Minibinder variants against a Pseudomonadota polyketide cyclase

The starting design was a helical minibinder of 74 residues, modelled with its second and third helices against a polyketide cyclase from Pseudomonadota. All structures here were computed, and every statement about binding came from a prediction of the interface, not a measurement.

Target sequence: MTNKEIALDFFKECEEGKGWAGCQEYCAPDATFSCQAEALEGVDTLEAYTDWMQGLYEYMPNAGYETKSISTNEDVSHVSVYAVFTGTHTHEGGPVPPTGKSVRTDYVYVMELSGGRISHLTKIWNSAEAFKQAGWVD

Starting binder sequence: SRFRRAALRFLEENGLKPTDRLADAIVYVARSPARETSFRALRQLLILINLPSREILREFDRFFRRLAAEVDAE

The predicted pose of the binder on its target:
């Protein structure tokens, strides 16, 4: 599989909420994660991040995504995906009672590959906007 | 309720924003049958609103465990 194919397969499994169990085959076992969004403070492994994504489906079971663009650097050691997340807070498991509100938020994954496996994921995302749309903050 | 007042007191004593909405969220999560998942989401909400130090987050975790135990005893 090419680096681009590996990254896009990981992206699909992660965004479909498959958790680390569904994502780990594409990743180095010690793969790292970073995101400057406050909602992901302290999430620093790819395992923790993929399980966080899985957890979203508990209270937004209609969660989904819309891929907008896919880009790479010259040697394809970095694969980037610009997408839009969608979901509605209809179920228990969130930080407040179900709000019935929907989110539609932009994000970017930048996946770094080494030895044919993802070694690091940087997420660019505005969690404050997502939480506002979800009705969790004003 | 006494739980809501305890949550407000904890927030104020630790330099966190003591809003009714956040206190209600804390009590809601303490009573939730999905408490473990909801608590993870609540911690993320607290971080977003307050940017607490790691020490304050540890104090919040301890406070929440005590609050949840009191809720279960009721």

On the binder's helix 2, Arg21 reached the target's Gly135 and Asp138, while Tyr28 and Val29 lay against the target loop around Pro95. Helix 3 ran from that loop, which Ser38 and Ala41 touched, across the target's Trp52, Phe131 and Trp136 to its Glu38 and Glu41. Each variant was made from the best design so far, called the working design, and compared with it.

Predicted binding after swapping glutamine 44 to serine, on helix 3, was about the same. Serine kept the hydrogen bond to the backbone of the target's Ala39, lost touch with its Trp52 and met its Phe131 instead. The exchange seemed roughly even, and the swap was not kept.

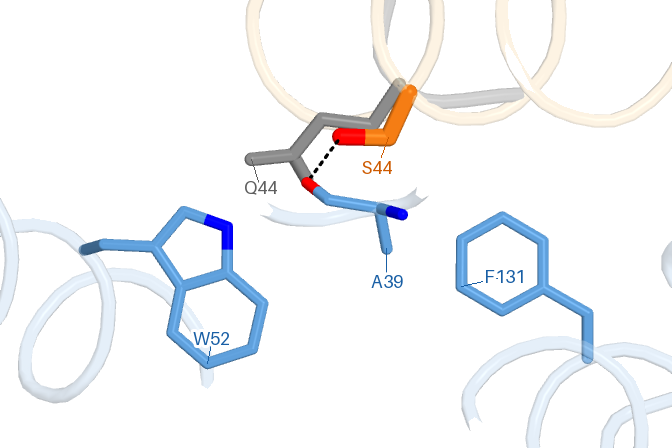
Glutamine 44 to serine beside the target's Ala39, Trp52 and Phe131, with the old side chain gray, the new one orange and target residues blue. Dashes in these pictures mark polar contacts in a single prediction; only those that persist from model to model count as bonds in the text.

The variant with arginine 21 to tyrosine and alanine 41 to valine honestly looked like a large step backward in the prediction. Arg21 had formed a salt bridge with the target's Asp138 and a hydrogen bond to its Gly135 backbone. Uncharged tyrosine instead touched the target's Val96 and bonded to its Trp136 backbone. Valine added contact with the target's Tyr59 and Trp136 but left Gly94. Either the missing charge or the added bulk could have been responsible.

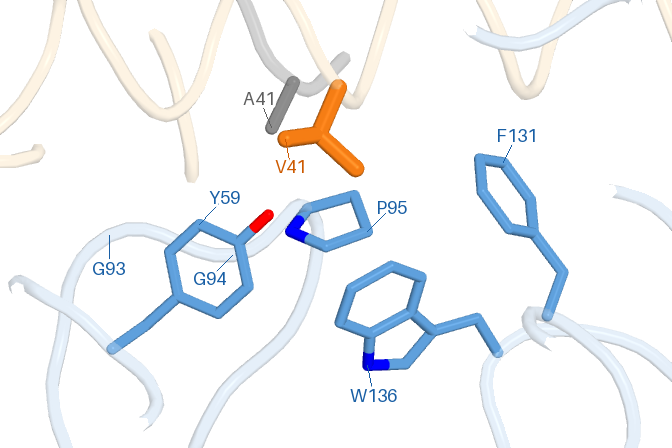
Alanine 41 to valine among the target's Tyr59, Pro95 and Trp136.

When tyrosine 28 to methionine and alanine 41 to isoleucine were introduced, predicted binding declined sharply. The variant could not be placed reliably, so its contacts were unknown. Tyr28 had hydrogen-bonded to the target's Glu92 and covered Pro95, Val96 and Pro97. Methionine lacks both the hydroxyl and the flat ring that suits prolines, and isoleucine may have crowded the spot where alanine met the target's Gly94 and Pro95.

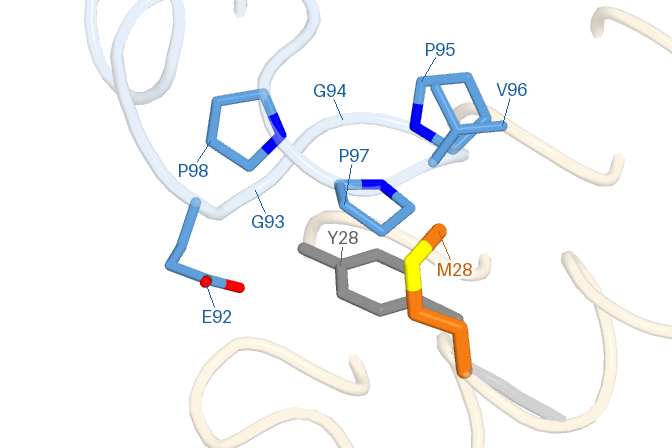
Tyrosine 28 to methionine by the target's Glu92 and Pro95 to Pro97, with the variant laid onto the earlier pose.

The computed verdict on alanine 41 to isoleucine with leucine 42 to isoleucine was greatly reduced binding. Again no trustworthy arrangement emerged. Leu42 had only grazed the target's Pro95, which made crowding at position 41 the likelier explanation, although neither swap was tested alone.

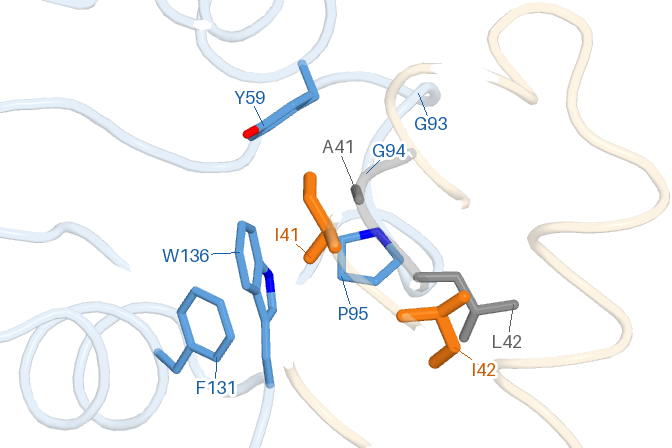
Alanine 41 and leucine 42, each to isoleucine, near the target's Gly94 and Pro95.

In our computational screen, arginine 21 to tyrosine with glutamine 44 to leucine was predicted to weaken binding severely. The binder's placement was uncertain. Tyrosine could not replace the salt bridge to the target's Asp138, and leucine had no polar group for the hydrogen bonds glutamine had made to the target's Ala39 and Trp52.

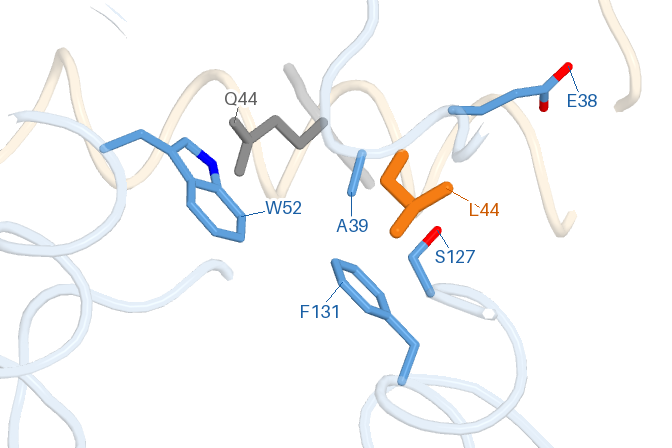
Glutamine 44 to leucine near the target's Ala39 and Trp52.

Serine 32 to arginine, in the loop after helix 2, together with leucine 42 to glutamine strongly disfavored binding in the model. Serine had only brushed the target's Glu92, whereas arginine lay on Gly93 and bonded to the Gly94 backbone. Gln42 found no stable partner. The binder shifted, bringing its Arg40 against the target's Trp52 and Gly55 but pulling its Thr37 off Glu58 and Gly93. The new contacts apparently did not make up for that move.

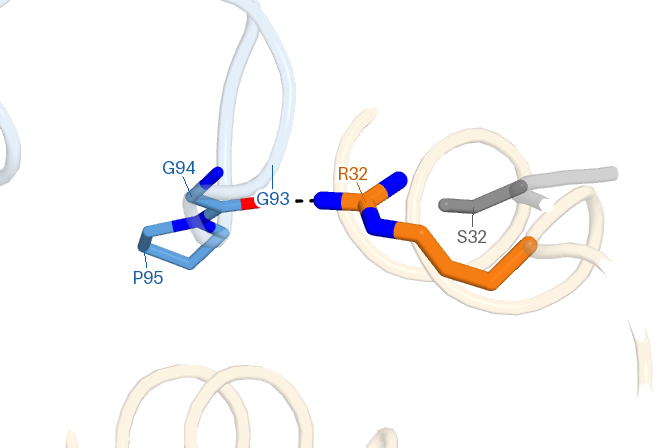
Serine 32 to arginine by the target's Gly93, Gly94 and Pro95, with the old binder laid onto the new pose.

Predicted binding after arginine 21 to tryptophan and glutamine 44 to tryptophan was much weaker. The ring at position 44 added contact with the target's Phe131 and Trp136 but lost the hydrogen bond to Trp52. The ring at position 21 merely skimmed the target's Trp136 and Val137. More aromatic surface, it seemed, was no substitute for the lost polar interactions.

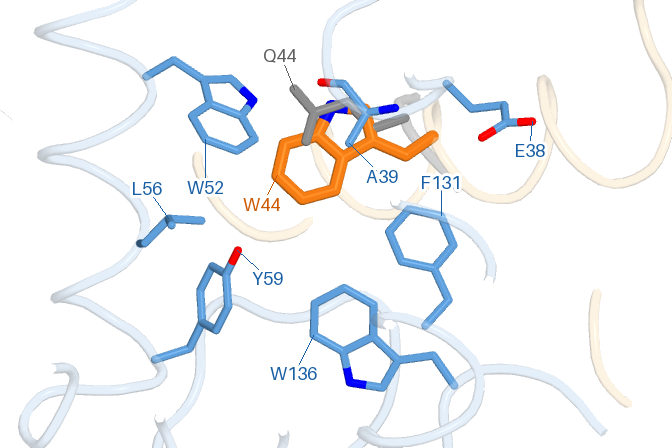
Glutamine 44 to tryptophan among the target's Ala39, Trp52, Phe131 and Trp136.

Arginine 21 to glutamate with leucine 42 to methionine looked like a major setback in the prediction. Methionine settled against the target's Pro95, but glutamate made no lasting contact. Its negative charge, replacing a positive one near the target's Asp138, probably turned attraction into repulsion.

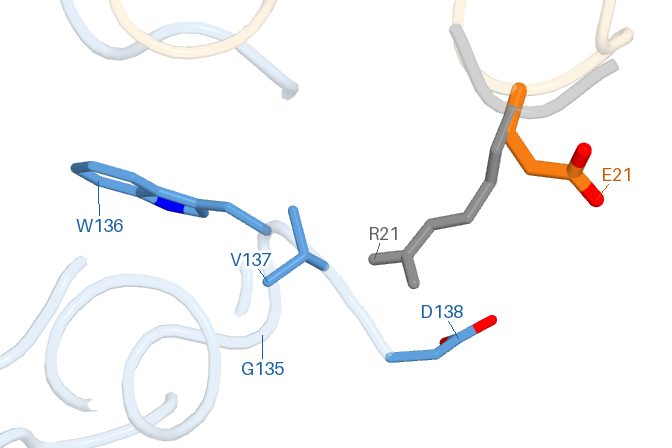
Arginine 21 to glutamate near the target's Gly135 and Asp138.

When arginine 21 to leucine and serine 38 to glutamate went into the working design, predicted binding fell steeply. No dependable pose was found. Leucine could not pair with the target's Asp138, and glutamate put a long acidic side chain where serine had nestled against the target's Gly93 and Gly94, close to Glu92. Like every variant before it, this one was set aside.

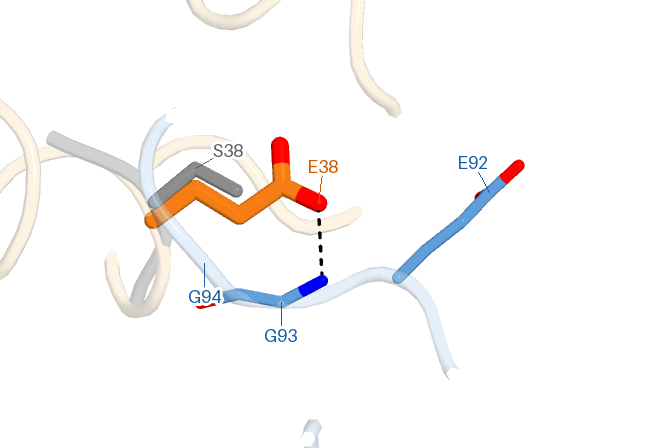
Serine 38 to glutamate beside the target's Glu92, Gly93 and Gly94.

The computed verdict on leucine 51 to arginine, in the loop after helix 3, was improved binding. Leucine had hardly reached the target's Glu38, whereas arginine formed a salt bridge with it. A long, positive side chain suited this acidic edge, and the new charge pair was the likely source of the gain. This variant became the working design.

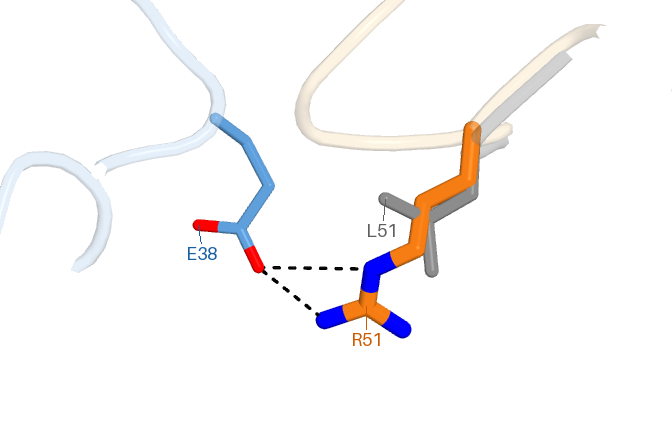
Leucine 51 to arginine beside the target's Glu38.

Leucine 48 to alanine, on helix 3, was predicted to weaken binding. Leucine had rested on the target's Glu38, Ala128 and Phe131, and alanine reached only Phe131. A methyl group was probably too small to cover this largely nonpolar patch, so leucine stayed.

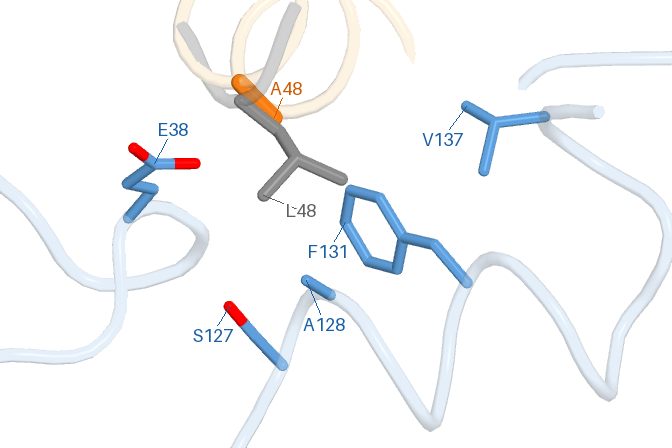
Leucine 48 to alanine near the target's Glu38, Ala128 and Phe131.

Glutamine 44 to serine with isoleucine 47 to alanine favored binding in the model. This time serine kept the hydrogen bonds to the target's Ala39 and Trp52 while also touching Phe131. Alanine largely withdrew from the target's Glu38 and Glu41, where isoleucine had pressed. The binder's Arg40, Ala41 and Leu48 gained contact with the target's Trp52, Tyr59 and Ser127, respectively, suggesting that the trimmed helix sat closer. Serine alone had made little difference in the starting design, but alanine was never tested alone, so the gain could be credited only to the pair. Both swaps were carried forward.

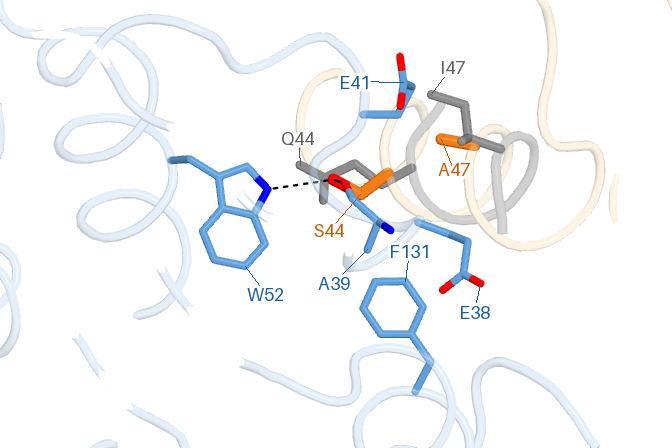
Glutamine 44 to serine and isoleucine 47 to alanine near the target's Glu38, Ala39, Glu41, Trp52 and Phe131.

Predicted binding after leucine 45 to asparagine, in the middle of helix 3, was far weaker. Leucine had nestled among the target's Pro95, Phe131 and Trp136. Asparagine lost Trp136, and the binder's Leu48 slipped off the target's Ser127. A polar amide was probably a poor match for these nonpolar rings, and the swap was dropped.

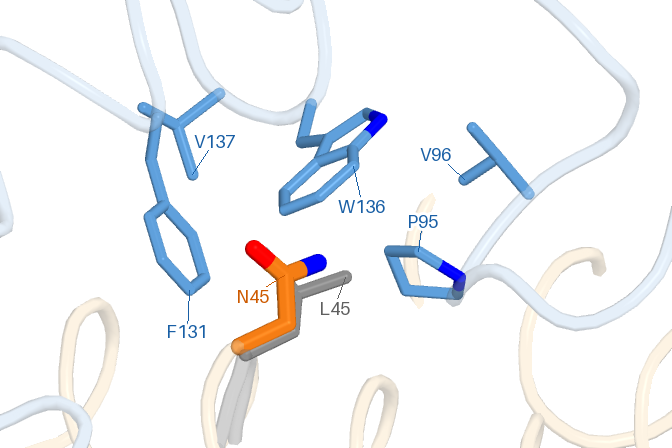
Leucine 45 to asparagine among the target's Pro95, Phe131 and Trp136.

Serine 38 to alanine with leucine 48 to valine looked like an improvement in the prediction. Alanine still touched the target's Gly93 but gave up the hydrogen bonds to that loop. Valine held on to the target's Glu38, Ala128 and Phe131, exchanging Ser127 and Val137 for Ala39. The binder's Thr37 also lost its hydrogen bond to the target's Glu58. These changes, mostly losses, did not explain the gain. Both swaps joined the working design.

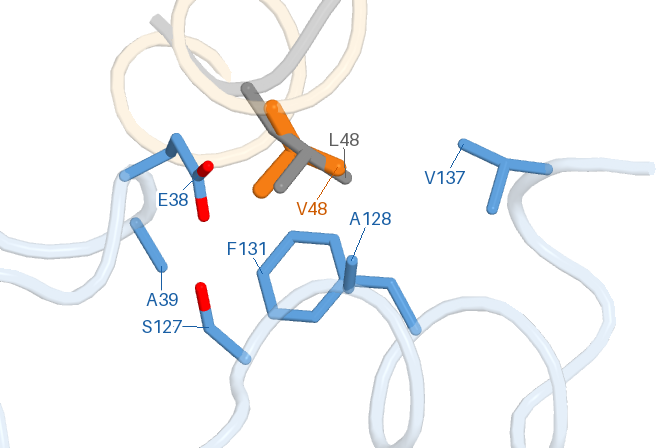
Leucine 48 to valine among the target's Glu38, Ala39, Ala128 and Phe131.

When leucine 45 to asparagine was introduced into this newer working design, predicted binding declined. Asparagine touched only the target's Phe131, losing both Pro95 and Trp136, although the binder's Val48 picked up the target's Val137. The drop was smaller than before but again suggested a need for a hydrophobic side chain, and leucine was retained.

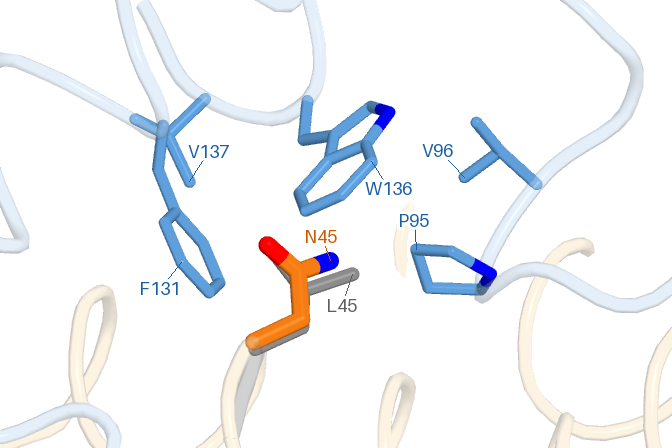
Leucine 45 to asparagine in the newer working design, near the target's Pro95, Phe131 and Trp136.

The computed verdict on alanine 38 to tryptophan with arginine 40 to glutamine was reduced binding. Tryptophan kept contact with the target's Gly93, reached Glu92 and hydrogen-bonded to Glu58, while glutamine lay on the target's Trp52 as arginine had. However, the binder's Tyr28 lost its hydrogen bond to the target's Glu92, and its Thr37 came away from Gly55 and Glu58. The large ring may have displaced its neighbors, though the lost charge could also have mattered. Neither swap was kept.

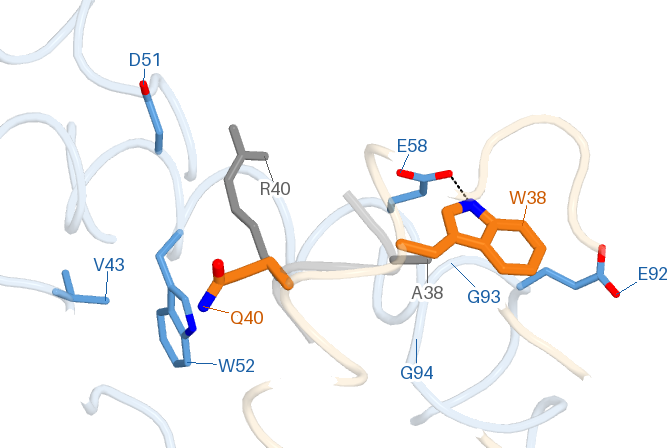
Alanine 38 to tryptophan and arginine 40 to glutamine near the target's Trp52, Glu58, Glu92 and Gly93.

The best design overall combined serine 38 to alanine, glutamine 44 to serine, isoleucine 47 to alanine, leucine 48 to valine and leucine 51 to arginine. It was predicted to bind far better than the start, with a confidently modelled interface.

Final binder sequence: SRFRRAALRFLEENGLKPTDRLADAIVYVARSPARETAFRALRSLLAVINRPSREILREFDRFFRRLAAEVDAE

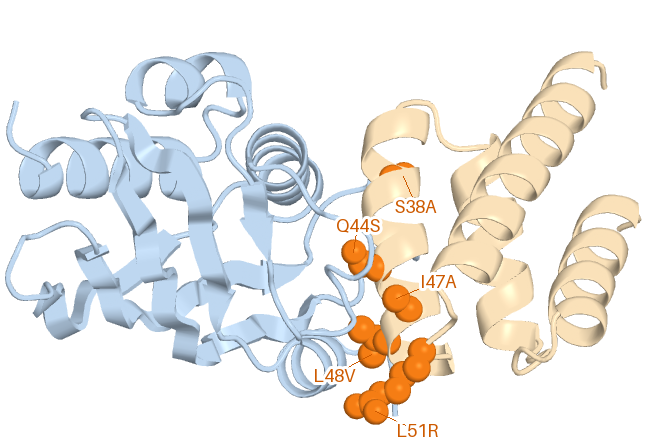
The whole final complex, with the target pale blue, the binder pale orange and side chains that differ from the start as orange spheres.

Against this target, the predictions favored a hydrophobic center flanked by positive charge. At the center, the binder's Leu45 met the target's Pro95, Phe131 and Trp136, and position 48 did well with leucine or valine against Ala128 and Phe131. On the flanks, the binder's Arg21 paired with the target's Asp138 and its Arg51 with Glu38, while its unchanged Arg54 formed salt bridges with the target's Glu41 and Asp44 in the final model. The binder's Tyr28 supplied a ring and a hydroxyl for the target's proline-rich loop. Elsewhere on helix 3, the favored side chains were small: alanine at 38, 41 and 47, and a hydrogen-bonding serine at 44.

The clearest things to avoid, according to the predictions, were polar asparagine at binder position 45 and shrinking position 48 to alanine. Replacing Arg21 or Tyr28, or putting larger side chains at 38 or 41, also went with weaker predicted binding, though those swaps were only ever tested alongside another.